The target is a bacterial cyclic pyranopterin monophosphate synthase, with the sequence: MSKLTHINQNGNAHMVDVSGKAITTRTASAVGYVSMQAETLQLIVDGGHKKGDVFATARIAGIQAAKKCADLIPLCHPLALTSIRVELTPNIELQRVDIETFCKLDGKTGVEMEALTAASVTALTLYDMCKAVDKTMEISGIKVSEKRGGKSDW

The starting design is a 64-residue minibinder: SYKEWLEYNLEFVQKLKEDFMQMIEEENEDGEVSEDDEEILEEIREIIENLEEELEEEEEEESQ

Here is the predicted structure of the unmutated complex.
């Protein structure tokens, strides 16, 4: 058995007590877009229920990806997100689909990786569903657009 | 073809449903599903139903 002096000389209890860290509301938003031919974008827009199915499918895949971010990014830990939102907006003038994601939790860790993962997988899903029609699509502009609640807690 | 596109997307969404159901089952050993997750699962079912209906219409047109 190690001596108590031995443990005390290392100056600490056996466990770091994290109960003193403040739980705060943490949010992050990310953006991105998928560029495509005008004909492809029009097909998605004109499809009616098909338009809803493509955007809805990509949105749901993005929400799932935010929940599974720890499975994809080795230093991310599983988080209990309290809100996940994904929006896809056709932009006819720029010939692209704009993506915006938002993640929220009450906790001690920022959620920008979850927002980025959601945006990325939403874009990948849209690409995969439409690649038979348009092989020229580009995923671009993936970035954090807003992050709140975590600066003082580093 | 349009029919092939429908078949591809139907397979995609069916696998998304399976994966989503497995994920929420792992979160809830009792089998309880949050209202948010239940709404998502219902939306997935509606997407599948719409694709199946459209595929059925395409198959009827081919047999005429």
């Amino acid at each position: 058995m190690s001596k108590l002096t031995h443990i005390n000389q290392n100056g600490n209890a056996h466990m770091v007590d994290v109960s003193g860290k403040a739980i705060t509301t943490r949010t992050a938003s990310a953006v991105g877009y998928v560029s495509m031919q005008a004909e492809t974008l029009q097909l998605i827009v004109d499809g009616g229920h098909k338009k809803g199915d493509v955007f809805a499918t990509a949105r749901i895949a993005g929400i799932q990806a935010a929940k599974k971010c720890a499975d994809l990014i080795p230093l991310c830990h599983p988080l209990a997100l309290t809100s996940i939102r994904v929006e896809l907006t056709p932009n006819i003038e720029l010939q692209r689909v704009d993506i915006e994601t938002f993640c929220k939790l009450d906790g001690k860790t920022g959620v920008e990786m979850e927002a980025l993962t959601a945006a990325s997988v939403t874009a990948l899903t849209l690409y995969d569903m439409c690649k038979a029609v348009d092989k020229t699509m580009e995923i671009s502009g993936i970035k954090v657009s807003e992050k709140r609640g975590g600066k003082s807690d580093w | 073809s349009y029919k092939e596109w429908l078949e591809y997307n139907l397979e995609f969404v069916q696998k998304l449903k399976e994966d989503f159901m497995q994920m929420i089952e792992e979160e809830n050993e009792d089998g309880e599903v949050s209202e948010d997750d239940e709404e998502i699962l219902e939306e997935i079912r509606e997407i599948i139903e719409n694709l199946e209906e459209e595929l059925e219409e395409e198959e009827e047109e081919e047999s005429q």

The site is mostly helical. On the target, Ala56, Thr57, Ile60, Ala61 and Met129 form a largely nonpolar surface, accompanied by polar and charged residues such as Lys50, Arg59, Gln64, Lys67 and Asp128. The binder lays two helices across it. All structures and binding effects described here are computed, not measured. Each trial mutates the running best, which at first is the starting design.

What happens with Asn9→Ile and Val13→Tyr in the binder's first helix? The design ranks far worse. Asn9 originally rests against target Met129, and Val13 against target Thr57. The mutant cannot be placed reliably on the target, so its contacts are unknown. Tyrosine may be too large for the space valine fills, but the trial cannot separate the two mutations.

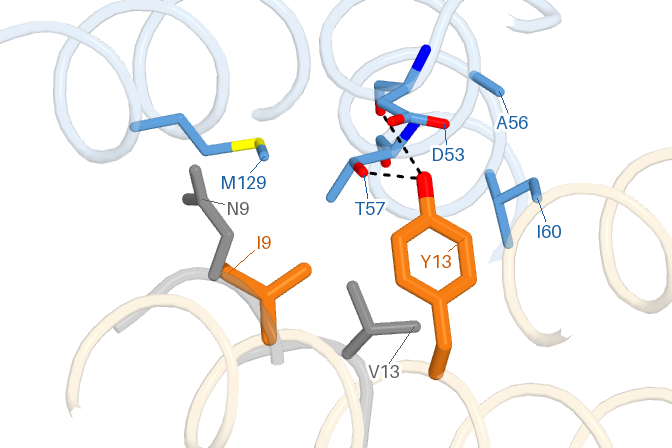
Val13→Tyr and Asn9→Ile, with old side chains in gray, new ones in orange, and target residues including Thr57 and Met129 in blue. Each close-up shows one of several predicted models, with close polar atoms joined by dashes; the description keeps to bonds found in a majority of the models.

How does Leu16→Ile in the first helix fare alongside Ile44→Phe in the second? Predicted affinity falls sharply. Both original side chains lie against target Ile60, and Leu16 also meets target Ala61. Again, no trustworthy complex emerges. Since both replacements are hydrophobic, the trouble is plausibly one of shape, from branching nearer the backbone, a bulky ring, or both.

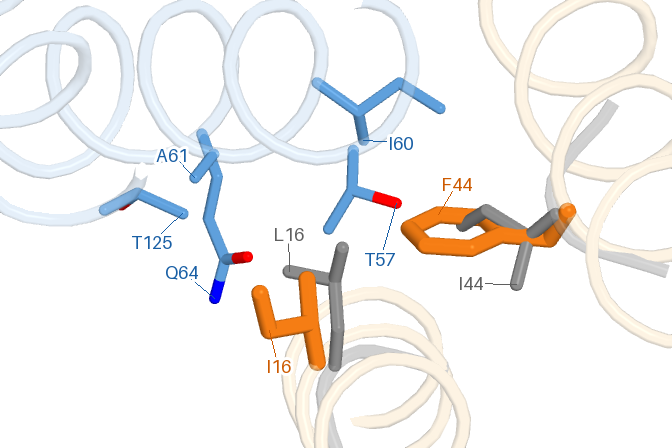
Leu16→Ile and Ile44→Phe near target Thr57, Ile60 and Ala61.

What does Phe20→Tyr do in the first helix? The design ranks better and becomes the running best. Phe20 hydrogen-bonds to target Gln64 through its backbone. Tyr20 instead packs against target Ile60 and Gln64 and hydrogen-bonds to target Lys67. Tyrosine seems suited to this boundary, offering a ring to the nonpolar surface and a hydroxyl to its charged edge.

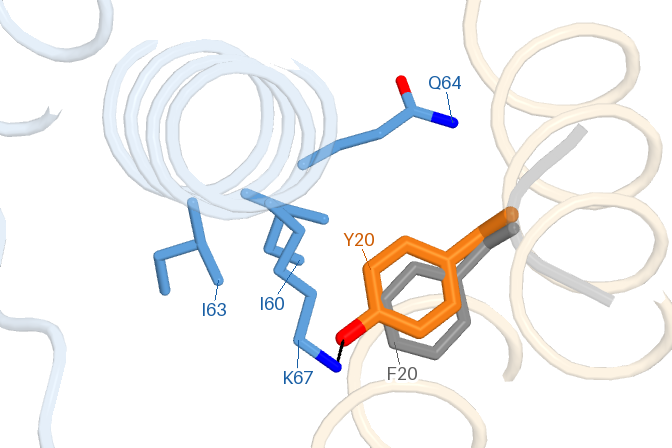
Phe20→Tyr with target Ile60, Gln64 and Lys67.

With Tyr20 in place, what about Tyr8→His, earlier in the same helix? Predicted affinity holds about level, so Tyr8 stays. Either ring leans on target Asp128 and hydrogen-bonds to it. Histidine adds a bond to that residue's backbone, and binder Tyr2 gains contact with target Lys51, yet these additions bring no clear benefit.

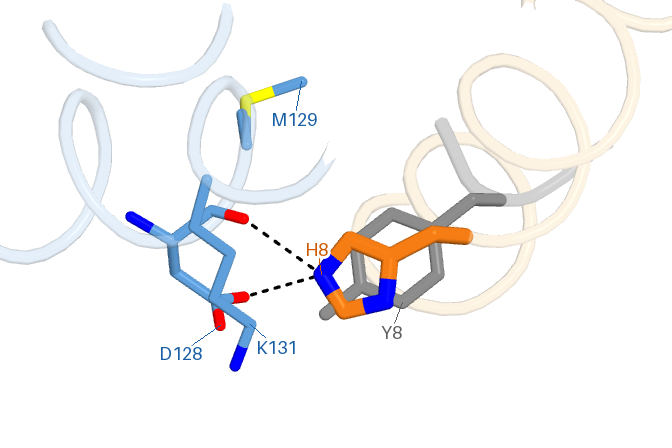
Tyr8→His beside target Asp128, Met129 and Lys131.

What comes of shortening two first-helix side chains with Leu16→Val and Glu27→Asp? The result ranks far worse. Where Leu16 sits against target Ile60 and Ala61, valine only grazes Ile60 and Gln64, and binder Tyr20 loses its packing on Ile60 too. Asp27 gives up the faint contact Glu27 has with target Lys67. Poorer coverage of Ile60 is a likely cause, though neither mutation is tested alone.

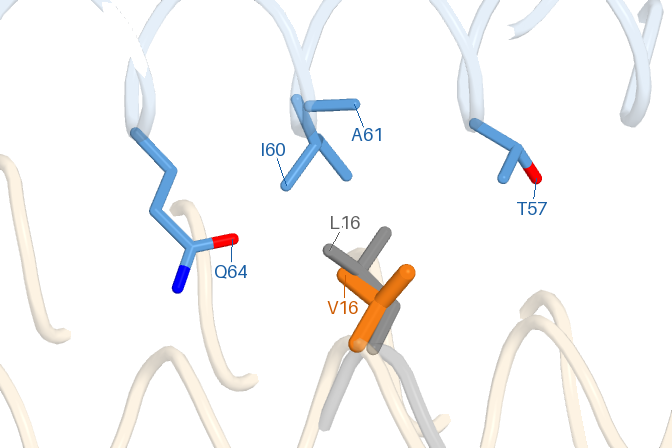
Leu16→Val facing target Ile60, Ala61 and Gln64.

How does the first helix respond to Phe12→Asp? Predicted affinity falls. The phenylalanine covers target Thr57, Thr125 and Met129, while aspartate loses that packing and puts a negative charge near target Asp128. Lost nonpolar contact and charge repulsion probably both contribute, and a new hydrogen bond from the backbone of binder Asp19 to target Gln64 does not make up for them.

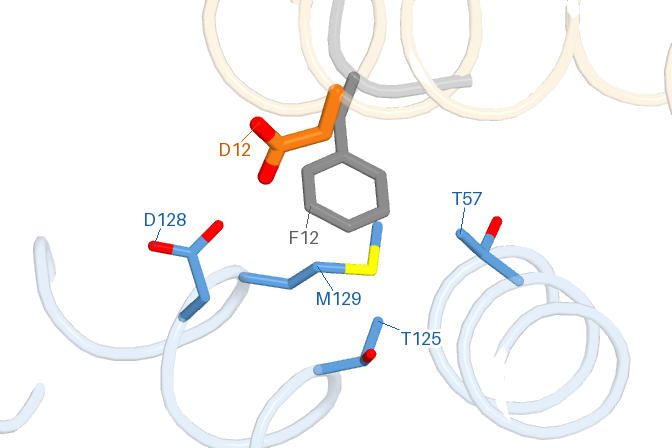
Phe12→Asp among target Thr57, Thr125, Asp128 and Met129.

Over on the second helix, what is the effect of Glu43→Tyr? This design ranks far worse than the running best. Glu43 forms a salt bridge with target Arg59 while lying against target Ile60. Tyrosine keeps the Ile60 contact and reaches target Ala56, but it has no charge to pair with the arginine. That suggests the salt bridge is worth more here than added packing.

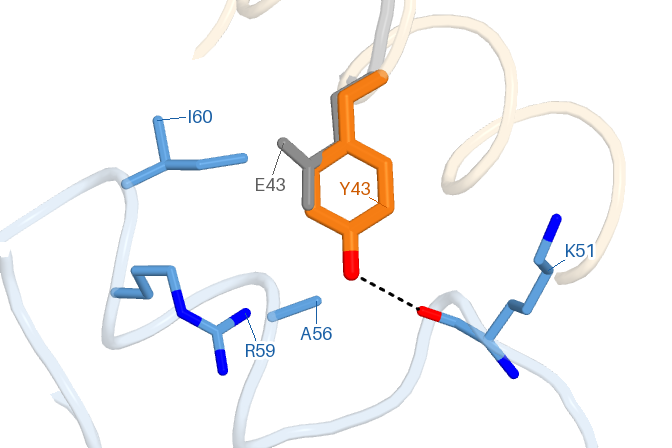
Glu43→Tyr near target Ala56, Arg59 and Ile60.

What if Glu27→Asp is paired with Glu54→Val, late in the second helix? The ranking hardly moves, and neither mutation is kept. Position 27 again loses its light touch on target Lys67, while Val54 rests on target Lys50 as the glutamate does. Unless their effects cancel, neither glutamate seems essential.

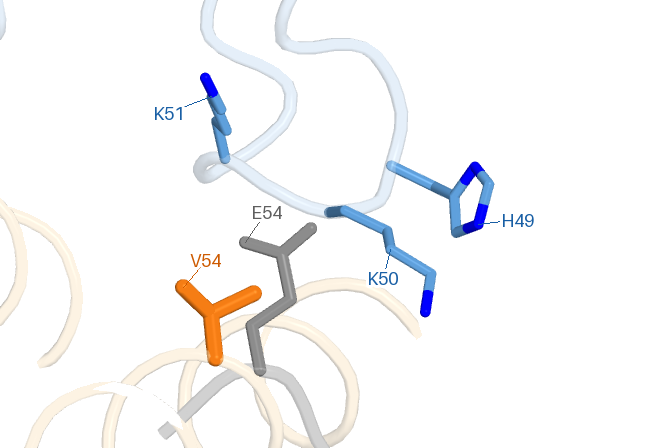
Glu54→Val beside target His49, Lys50 and Lys51.

Where does Ile47→Phe, in the second helix, leave the design? Predicted affinity falls steeply. Isoleucine fits against target Asp53 and Ala56, whereas the ring meets target Gly52, Asp53 and Thr57. Binder Glu54 gains a salt bridge with target Lys50, but binder Glu43 loses its packing against target Ile60. The larger side chain may be disturbing how this helix sits.

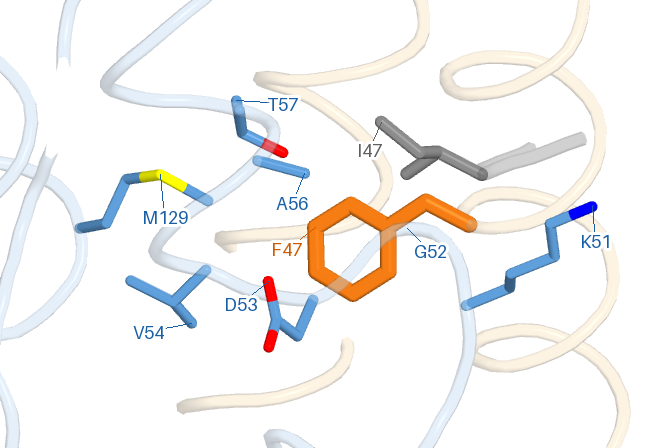
Ile47→Phe with target Gly52, Asp53, Ala56 and Thr57.

And Asp37→Ser together with Ile47→Thr, both in the second helix? The pair ranks far worse. In the running best, Asp37 makes a salt bridge with target Lys67, and Ile47 contacts target Asp53 and Ala56. The mutant's placement is too uncertain to interpret. Serine removes a charge and threonine is smaller and more polar than isoleucine, so either could be responsible.

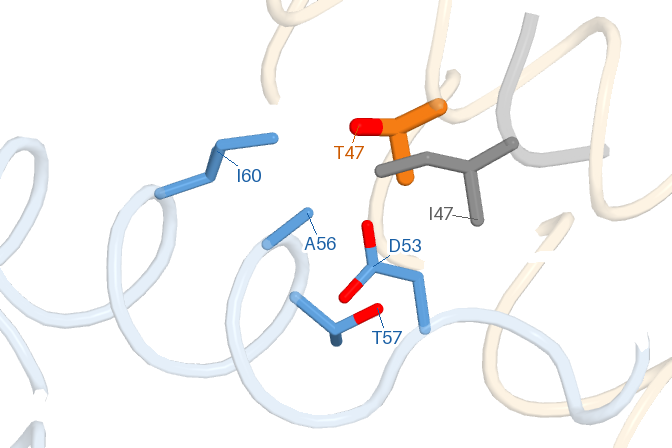
Ile47→Thr near target Asp53, Ala56 and Thr57.

What does Glu58→Gln, toward the end of the second helix, bring? Predicted affinity is essentially unchanged, and Glu58 stays. Neither side chain has a lasting contact with the target, which probably explains why removing this charge matters so little.

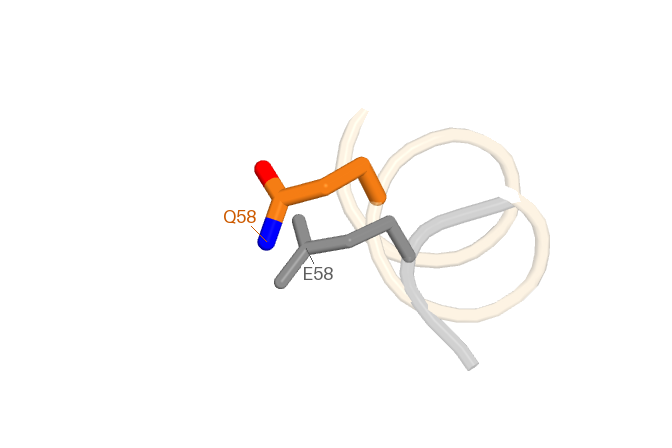
Glu58→Gln, with no target residue close enough to be drawn.

How do Val13→Thr in the first helix and Asp37→Glu in the second turn out? Together they rank far worse. Valine's packing against target Thr57 dwindles to a glancing contact, as does the salt bridge from position 37 to target Lys67. Binder Tyr20 also comes off target Ile60, although the backbone of binder Asp19 gains a hydrogen bond to target Gln64. Added polarity at 13, added length at 37, or both may spoil the fit, conservative as the mutations look.

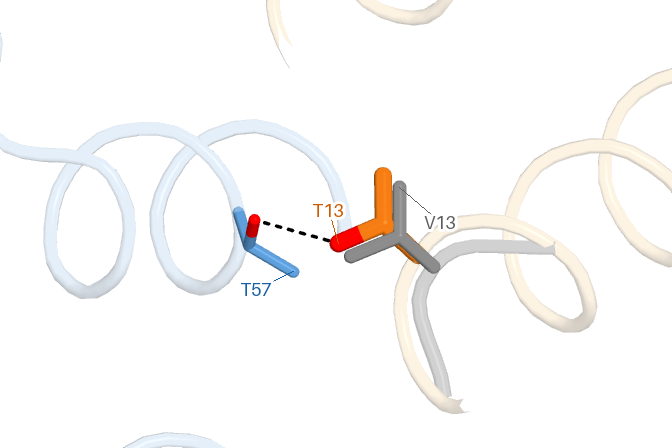
Val13→Thr next to target Thr57.

What follows from Glu54→His in the second helix? The design ranks about the same and is not carried forward. Histidine retains the contact with target Lys50, adds packing against target His49 and hydrogen-bonds to the His49 backbone. Binder Tyr2 bonds to the Lys50 backbone, and it and binder Trp5 reach target Lys51. Meanwhile binder Tyr20 loses its packing on target Ile60, which may offset the gains.

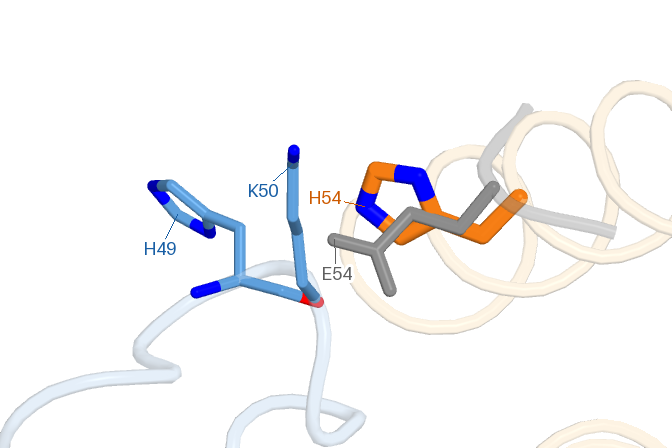
Glu54→His with target His49 and Lys50.

Back in the first helix, what about Asp19→Ser? Predicted affinity rises, and Ser19 joins Tyr20 in the running best. Aspartate only brushes target Gln64, while serine hydrogen-bonds to it through both backbone and side chain. A small, neutral hydroxyl, able to donate or accept a hydrogen bond, appears to match the glutamine's amide better than a carboxylate does.

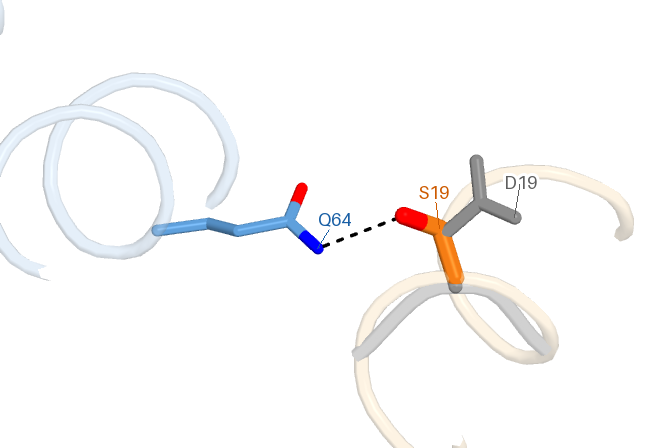
Asp19→Ser next to target Gln64.

How does this design respond to Glu54→Ala in the second helix? There is little change in predicted affinity, so Glu54 remains. In the current model the glutamate lies against target Lys51, and alanine makes no stable contact at all. With valine and histidine also neutral, position 54 seems to contribute little.

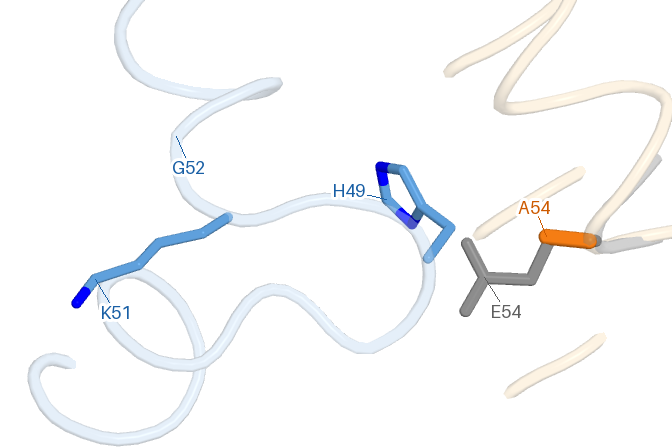
Glu54→Ala near target His49, Lys51 and Gly52.

What is the result of Leu16→Met and Glu43→Trp, one on each helix? The design ranks far worse. Methionine keeps leucine's contacts with target Ile60 and Ala61 and adds target Thr57. Tryptophan lies against target Arg59 and Ile60, but the salt bridge is gone. Binder Tyr20 and Ile40 also lose their packing on target Ile60 and Ile63, respectively. The lost charge pair echoes Glu43→Tyr, though methionine may share the blame.

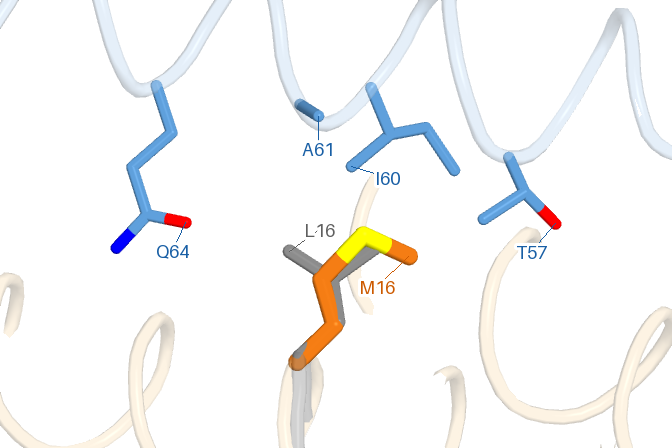
Leu16→Met facing target Thr57, Ile60 and Ala61.

What happens with Tyr20→Arg in the first helix? Predicted affinity falls a long way. The ring's packing against target Ile60 and Gln64 gives way to a positive charge near target Lys67. Elsewhere, binder Tyr8 and Ile40 stop packing against target Asp128 and Ile60, respectively, and binder Ser19 loses its backbone bond to Gln64. Repulsion and the missing ring plausibly unsettle the wider interface.

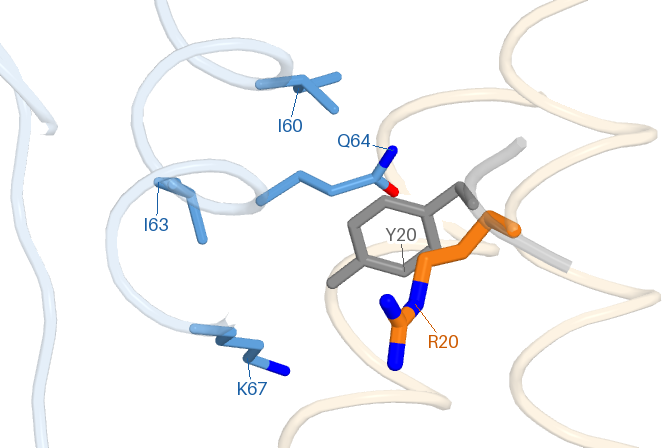
Tyr20→Arg with target Ile60, Gln64 and Lys67.

How do Phe12→Leu in the first helix and Ile44→Leu in the second fare? They rank better, and both enter the running best. Leu12 keeps the contact with target Met129 but not phenylalanine's contacts with target Thr57 and Thr125. Leu44 meets target Ile60 as isoleucine does, and binder Trp5 loses a contact with target Leu43. The contacts do not explain the gain, and neither mutation can be credited alone.

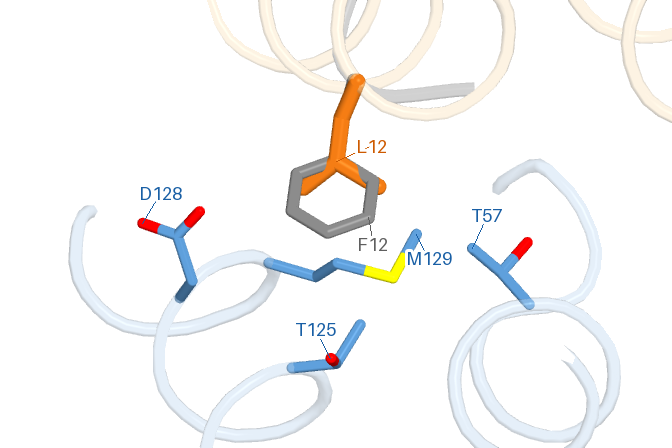
Phe12→Leu among target Thr57, Thr125, Asp128 and Met129.

That design is the overall best. It carries Phe12→Leu, Asp19→Ser, Phe20→Tyr and Ile44→Leu, ranks far better than the start, and has a confidently predicted interface. Its sequence is: SYKEWLEYNLELVQKLKESYMQMIEEENEDGEVSEDDEEILEELREIIENLEEELEEEEEEESQ

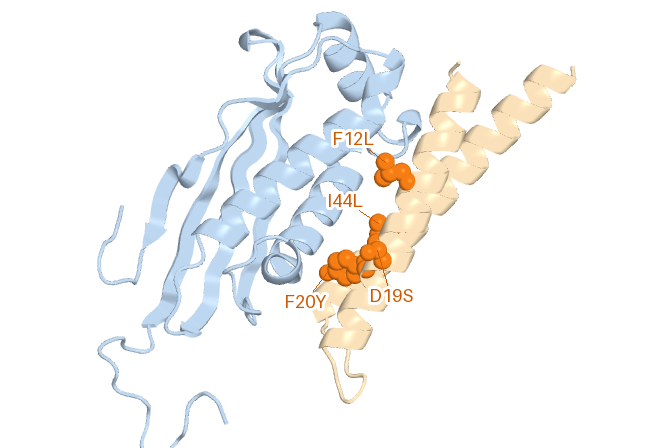
The whole final complex, with the target in pale blue, the binder in pale orange, and side chains that differ from the start as orange spheres.

What the predictions favor against this target is, first, closely fitted packing around target Ile60, supplied by binder Leu16, Tyr20, Ile40, Glu43 and Leu44. Nearby, binder Val13 covers target Thr57, and binder Ile47 meets target Gly52 and Ala56. Aliphatic side chains of modest size suit binder positions 13, 16, 44 and 47. Phenylalanine at 47 is strongly disfavored, and every design that alters Val13 or Leu16 ranks far worse, although each carries a second mutation. Around target Met129, the best design uses binder Trp5, Asn9 and a hydrophobic residue at 12, while tyrosine or histidine at binder position 8 can hydrogen-bond to target Asp128.

The predictions also favor matched partners for the target's polar residues: serine at binder position 19 for Gln64, tyrosine at 20 for Lys67, and glutamate at 43 for Arg59. Aspartate at 37 also pairs with Lys67, though it is changed only in double mutants. Binder positions 54 and 58 look tolerant, with little to gain from the replacements tried. The things to avoid are an acid at 12 beside target Asp128, a positive charge at 20 beside target Lys67, and an aromatic ring in place of the salt bridge at 43.